# Side chain by side chain: a minibinder for a YdhG-like protein

Our target is a YdhG-like domain-containing protein from Lactobacillaceae. The site we are looking at combines strands and loops, and presents aromatic, aliphatic and charged side chains.

Here is the target: MEEMPMAEHLDADLAVLTPYLEKLGATPHRAQLITLLNWVHTTFPQLKARVAWNQPMFTDHDTFIIGFSTAKDHLNIALESHTLDSYRNAITAAGDKTTKMLWQVAFDAPINHKLLAEIIQYNMTTKQTMTTFWRP

And here is our starting design, a helical minibinder of 65 residues: SREEKIKEADNMLIYITRMYKAISDSVENAEEDGYTDESAKDDIDLLIFFMKDYVKLKKEIEALA

The predicted pose of the binder on its target:
């Protein structure tokens, strides 16, 4: 009788991510993550989505581009250290935190979509000729 | 092929080593860097998943010997 409201539905092309998202439970944080995942797919349709290392991630020609996971109070955006080091100052200026390998966005903070798109494009461009999943 | 899996495992080990070093450095400087317990748990959880996948891949390589 009673149904859990969903603020956003996962794009059908991202169906591979459903088992991970179902484990999160029907929460506002899952809805926020779904909205973000759909945005990545819409903005960069050439990226392939998969679940690995307990997170949704996007790849380009079998190279890692970006990953996403949730924690209690924040979203984690997984990036290789090369990319994160290149953008750390911009991420910090946007009001977000970083570790050596994560860009961390509080759930009550806005997602900087312009910066996110720049970072994804940077990885797609700089990894274009790479043949390994991770930067050598 | 077995050779392809070996190259994949070698590449994965490089990244696992980088993750371990990054986590270790952040833990060492946690107070100065604002490295919270939640952030450390997030990093460690990732490292554990990579290590499990690495072990699985090594077993697949052995099975192809």
């Amino acid at each position: 009788m009673e149904e859990m409201p969903m603020a956003e539905h996962l794009d059908a092309d991202l169906a591979v991510l459903t088992p991970y998202l179902e484990k999160l439970g029907a929460t506002p944080h899952r809805a926020q993550l779904i909205t973000l995942l759909n945005w990545v797919h819409t903005t960069f349709p050439q990226l392939k989505a998969r679940v690995a290392w307990n997170q949704p991630m996007f790849t380009d020609h079998d190279t890692f581009i970006i990953g996403f996971s949730t924690a209690k109070d924040h979203l984690n955006i997984a990036l290789e250290s090369h990319t994160l080091d290149s953008y750390r100052n911009a991420i910090t200026a946007a009001g977000d935190k970083t570790t050596k390998m994560l860009w961390q966005v509080a759930f009550d903070a806005p997602i900087n979509h312009k910066l996110l798109a720049e970072i994804i494009q940077y990885n797609m461009t700089t990894k274009q000729t790479m043949t390994t999943f991770w930067r050598p | 092929s077995r050779e392809e899996k070996i190259k994949e495992a070698d590449n994965m080990l490089i990244y696992i080593t980088r993750m371990y070093k990054a986590i270790s450095d952040s833990v060492e400087n946690a107070e100065e860097d604002g490295y919270t317990d939640e952030s450390a748990k997030d990093d460690i959880d990732l490292l554990i998943f990579f290590m499990k996948d690495y072990v699985k891949l090594k077993k697949e390589i052995e099975a192809l010997a």

The target's strands contribute Arg50, Gln55 and Gln104, among others. Its loops supply Trp53 and Asn54, the stretch from Thr98 to Leu102, and the tail from Phe133 to Pro136. The binder meets them with two helices.

All the structures and binding effects here are computed rather than measured, so they may be mistaken. Each mutant makes one swap in the best design so far, which we call the incumbent, and is compared with it.

## F50Y

We begin on helix 2 with F50Y, which scores level with the starting design. Phenylalanine lies against the target's Trp53 and Trp134, and tyrosine does the same. The added hydroxyl brings no evident benefit, so we keep phenylalanine.

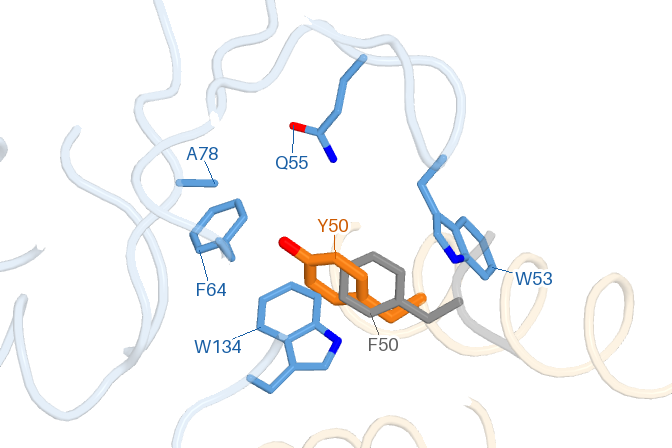
F50Y, with the old side chain in gray, the new one in orange, and target residues including Trp53 and Trp134 in blue. Here and below, any dashes link polar atoms that lie close in one sampled model; the text counts only contacts that most of the models share.

## N11V

On helix 1, N11V also ties with the incumbent. Asparagine hydrogen-bonds to the target's backbone at Phe133 and Trp134. Valine's side chain cannot, but it touches both residues and Trp53, while the binder's Glu8 gains a salt bridge to target Arg50. Gains and losses may cancel, and asparagine stays.

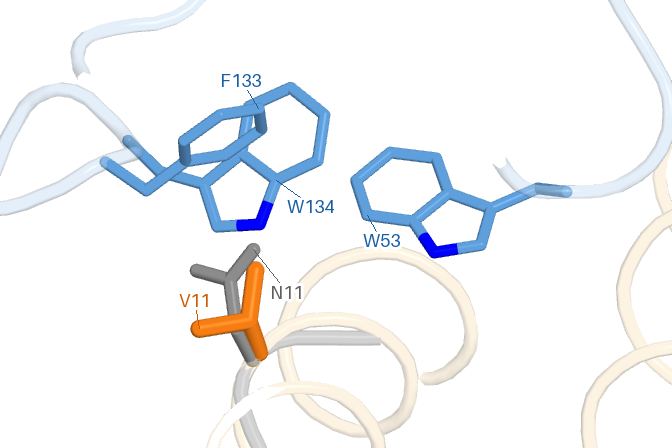
N11V beside target Trp53, Phe133 and Trp134, with the old binder laid onto the new pose.

## N11F

N11F scores below the incumbent. The asparagine's hydrogen bonds disappear again, but this time the replacement only grazes the target's Phe133 and Trp134. The ring seems to fit too poorly to compensate as valine does.

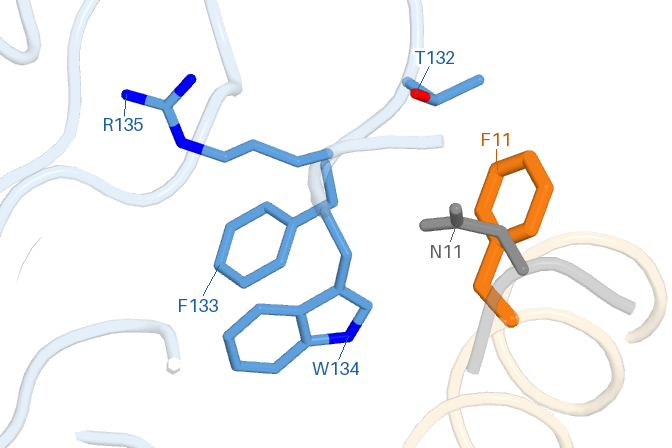
N11F with the target's tail from Thr132 to Arg135.

## D43V

With D43V, predicted stability is about unchanged. This helix 2 aspartate only brushes the target's Thr99, Met101 and Leu102, whereas valine settles against Thr99. The binder shifts, however, and its Asn11 loses the hydrogen bonds to the target's tail. We retain aspartate.

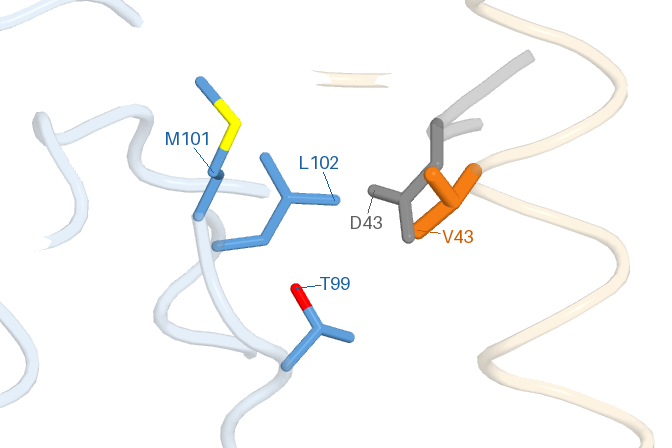
D43V near target Thr99, Met101 and Leu102.

## E8D

The swap E8D is predicted to stabilize the complex. Glutamate at this helix 1 position has no consistent partner, but aspartate forms a salt bridge with the target's Arg50. The charge is the same, so the shorter, less flexible side chain may simply hold it in a better place. Nearby, the binder's Asn11 rearranges to lie against target Trp53 and Phe133. This mutant becomes the incumbent.

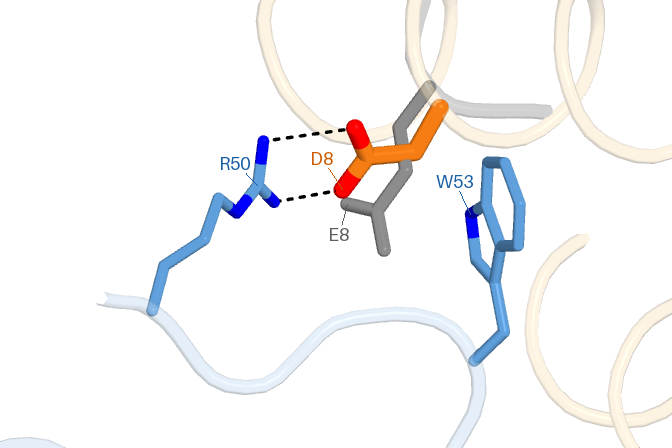
E8D with target Arg50 and Trp53, the old binder superimposed on the new pose.

## R18V

R18V scores far below our new incumbent. Arginine reaches from helix 1 to hydrogen-bond with the backbone of target Arg135. Valine, short and nonpolar, makes no lasting target contact, and the binder's Tyr15 also comes away from target Trp53. Both reach and a hydrogen-bond donor appear to matter here.

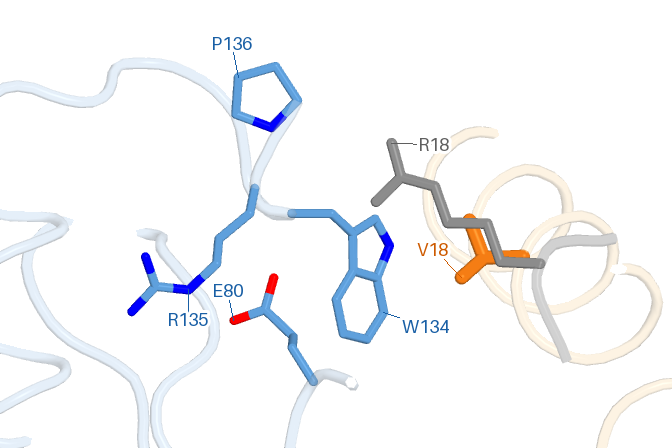
R18V alongside target Glu80, Trp134, Arg135 and Pro136.

## S39A

S39A makes no appreciable difference to the prediction. On helix 2, serine and alanine both rest against the target's Thr99, suggesting that this contact does not need the hydroxyl. The incumbent stands.

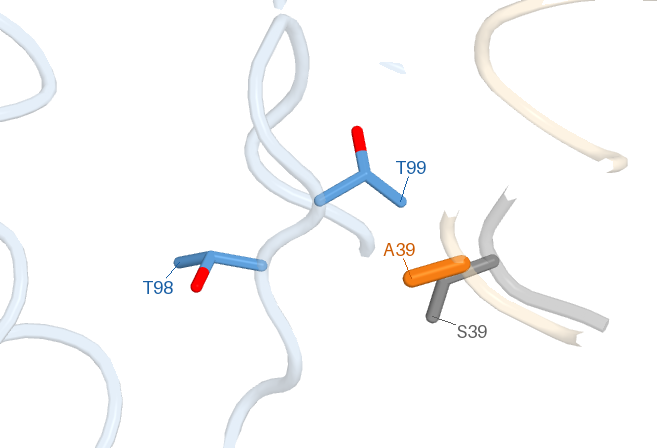
S39A next to target Thr98 and Thr99.

## A22L

The A22L mutant scores on a par with the incumbent. Leucine preserves alanine's contact from helix 1 to target Lys100. The binder's Asp33 gains a salt bridge to that lysine, while its Tyr15 loses touch with target Trp53. The extra bulk seems tolerated, but we stay with alanine.

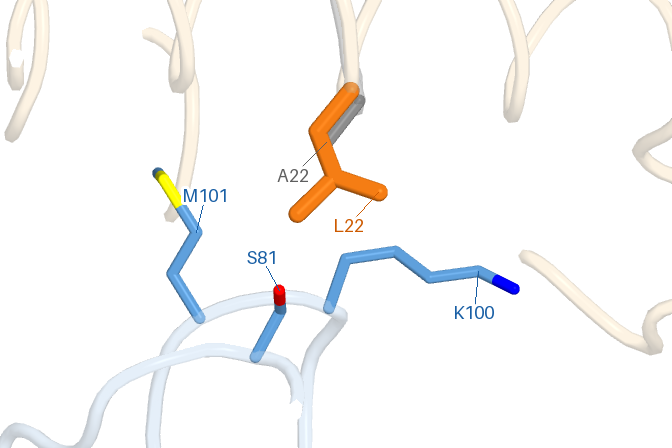
A22L among target Ser81, Lys100 and Met101.

## F49L

F49L scores neither above nor below the incumbent. On helix 2, phenylalanine meets target Asn54, whereas leucine meets Trp53 in a shifted pose. The binder's Asp8 loses its salt bridge as its Asn11 regains a hydrogen bond to the backbone of target Trp134. That looks like an even trade, and we leave it.

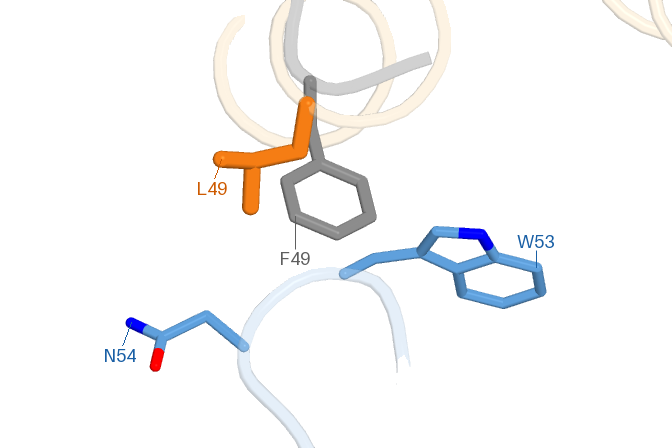
F49L with target Trp53 and Asn54, the old binder overlaid on the new pose.

## R18Y

R18Y is predicted to destabilize the complex. Tyrosine does find partners, hydrogen-bonding to target Ser81 and touching Met101, but arginine's bond to the backbone of target Arg135 is gone. The new contacts may compensate in part, which would explain why tyrosine costs less than valine.

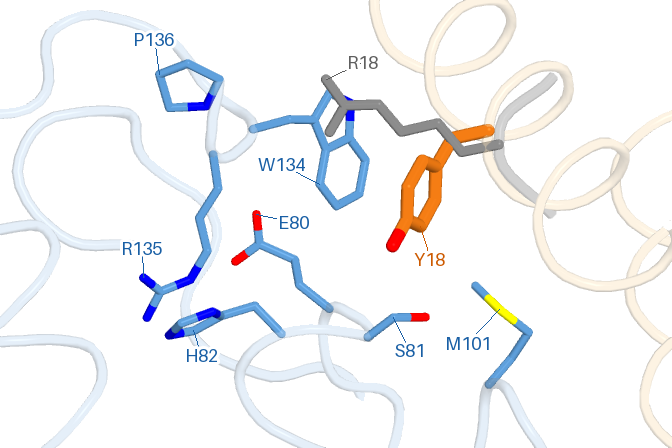
R18Y amid target residues including Ser81, Met101 and Arg135.

## N11F with Asp8 in the binder

Now we see N11F on the incumbent carrying Asp8, and it scores far below it. Like asparagine, phenylalanine contacts target Trp53 and Phe133 and bonds to Trp134 through its own backbone. The binder's Tyr15 loses target Trp53, but that also happens in A22L without penalty. The contacts do not explain so large a drop.

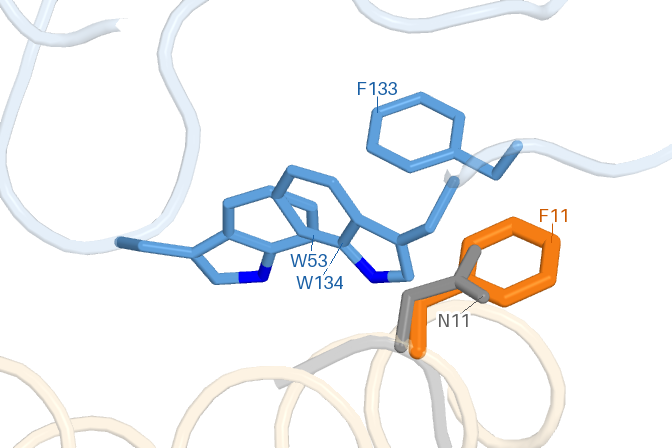
N11F against target Trp53, Phe133 and Trp134.

## F49K

For F49K, the result is a draw. Phenylalanine's contact with target Asn54 fades to a light touch with lysine, and the binder's Asp53 stops leaning on target Trp53. Taken with the leucine mutant, this suggests that position 49 contributes little. The incumbent is unchanged.

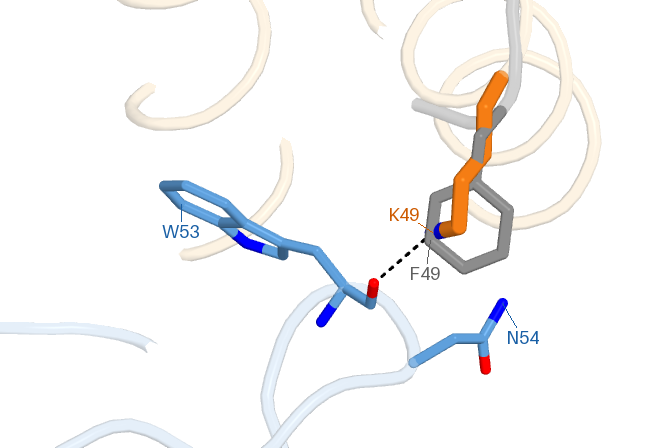
F49K beside target Trp53 and Asn54.

## M12L

M12L, on helix 1, scores above the incumbent. Both side chains lie against the target's Trp53, but branched leucine is less flexible and may fit the indole ring at a lower cost in freedom. The backbone of binder Asp8 also gains a hydrogen bond to that tryptophan, while binder Asn11 loses contact with it. We carry Leu12 forward with Asp8.

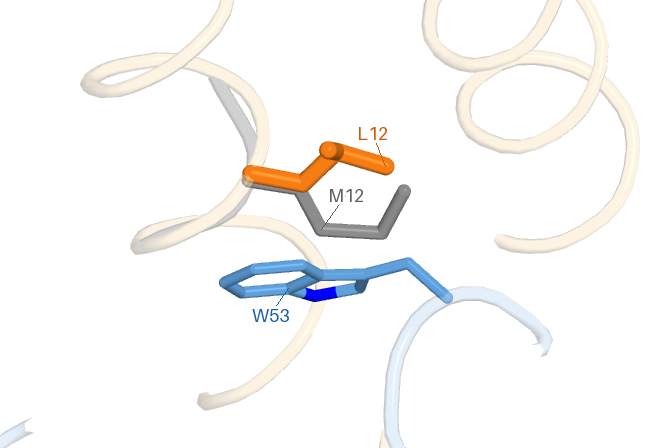
M12L and the target's Trp53.

## S26D

S26D is predicted to destabilize the complex severely. Serine on helix 1 touches target Lys100, and aspartate keeps that contact and adds a salt bridge. But look around it: the binder's Ile23 loses target Met101, its Tyr35 loses Lys100, and its Asp43 loses a hydrogen bond to the Met101 backbone. The new charge apparently unsettles more along this target loop than it repays.

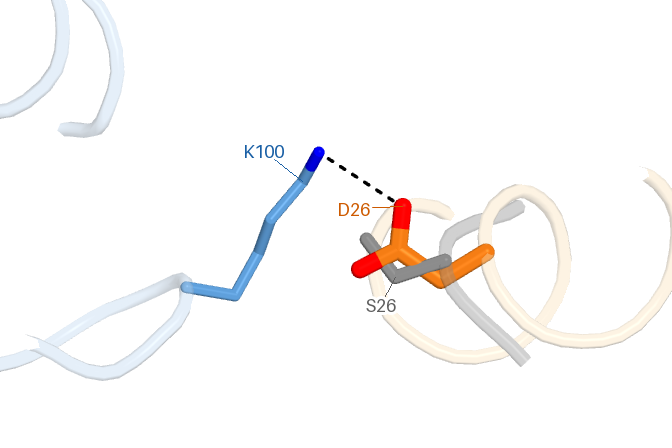
S26D and the target's Lys100.

## F50Y with Asp8 and Leu12 in the binder

We return to F50Y, which now scores far below the incumbent. Phenylalanine contacts target Trp53 and Gln55, while tyrosine contacts Trp53 and Trp134. The binder moves, and its Asp8 loses both the salt bridge to target Arg50 and the backbone hydrogen bond to Trp53. The starting design has neither to lose, which may be why the same swap is neutral there.

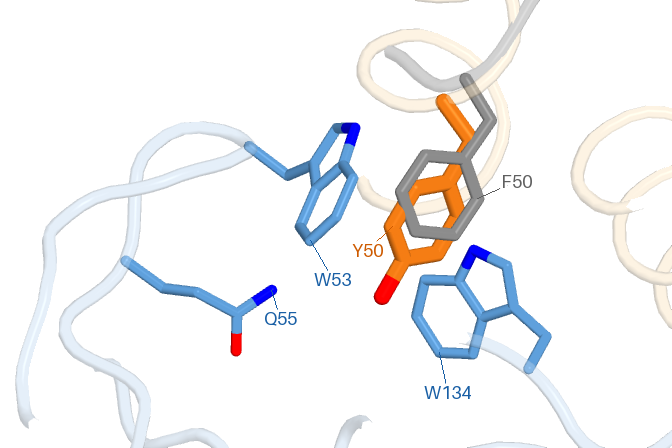
F50Y with target Trp53, Gln55 and Trp134, the old binder laid onto the new pose.

## D53F

The prediction for D53F is a more stable complex. The binder's position 53, on helix 2, happens to face the target's Trp53, and touches it before and after the swap. The likely difference is chemical: a nonpolar ring suits an indole surface better than a carboxylate, which prefers water. Phe53 joins the incumbent.

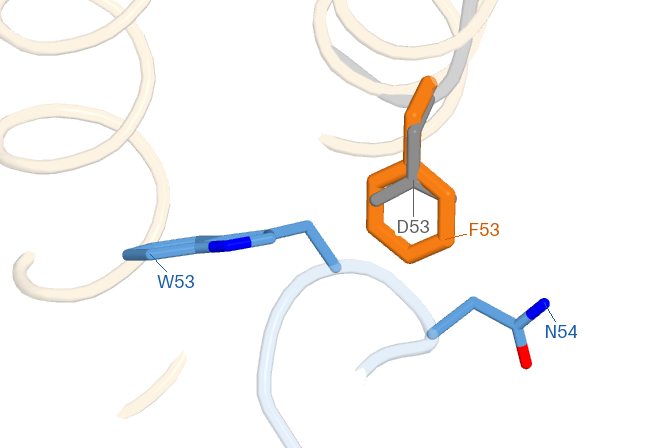
D53F facing target Trp53 and Asn54.

## F50M

F50M scores about even with that incumbent. Methionine keeps the contact with target Trp53 and gives up the one with Gln55. A flexible hydrophobic side chain can evidently stand in for the ring, though without a gain, so phenylalanine remains.

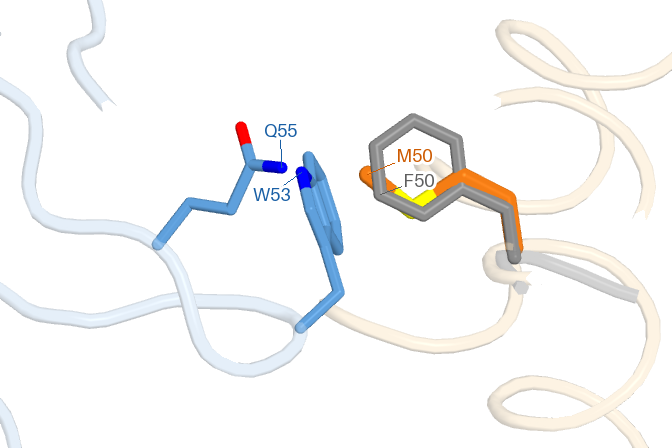
F50M near target Trp53 and Gln55.

## S39N

S39N leaves predicted stability much as it is. Asparagine sits against target Thr99 just as serine and alanine do, so the position seems permissive toward modest side chains. We keep serine.

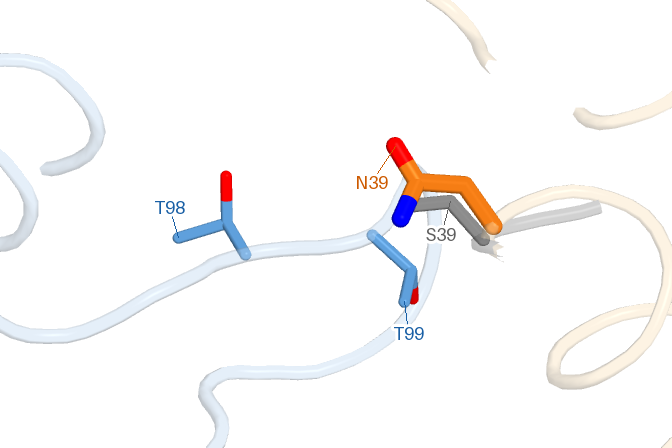
S39N alongside target Thr98 and Thr99.

## S26E

The S26E mutant scores below the incumbent. Where serine rests against target Lys100, glutamate only skims it and forms no salt bridge. Both acids therefore fare worse here, suggesting that a small, neutral side chain suits this spot despite the positive charge nearby.

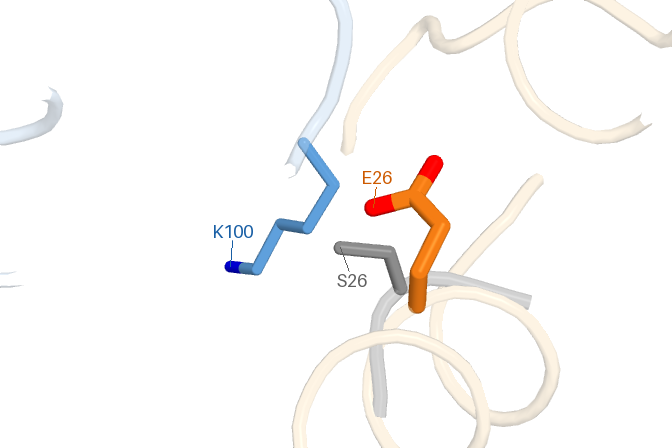
S26E beside target Lys100.

## E8D, M12L and D53F together

The best design in the series carries E8D, M12L and D53F. It scores far above the start, and its interface is predicted with confidence.

Here is its sequence: SREEKIKDADNLLIYITRMYKAISDSVENAEEDGYTDESAKDDIDLLIFFMKFYVKLKKEIEALA

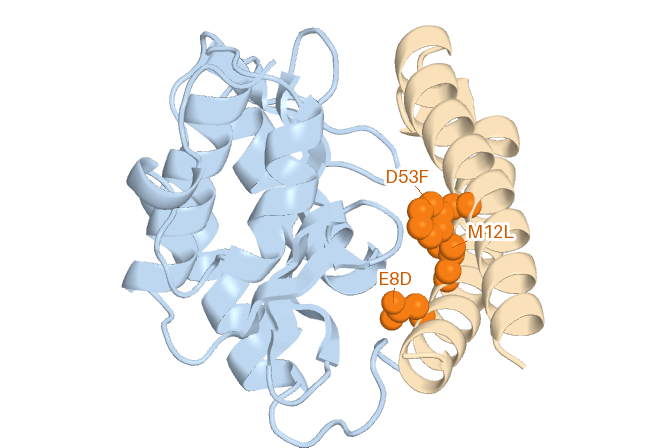
The whole final complex, with the target in pale blue, the binder in pale orange, and the side chains changed by E8D, M12L and D53F as orange spheres.

So what does this target want from a binder? The predictions favor a hydrophobic surround for its Trp53, supplied by the binder's Leu12, Tyr15, Phe53 and either phenylalanine or methionine at 50. They also favor well-placed polar groups on helix 1: a short acid at 8 for target Arg50, and arginine at 18 to reach the backbone of target Arg135. Binder position 11 does best with a compact residue such as asparagine.

Along the target loop from Thr99 to Leu102, the modelled interface draws on the binder's nonpolar Met19, Ile23 and Leu46, its small Ser26, and hydrogen bonds from its Asp43. Binder positions 22, 39 and 49 tolerate the alternatives tried.

The predictions argue against phenylalanine at 11, valine or tyrosine at 18, an acid at 26, and tyrosine at 50 once the binder carries Asp8 and Leu12. They favor judging a swap by what happens across the whole interface, since even a new salt bridge can come with a much poorer predicted complex.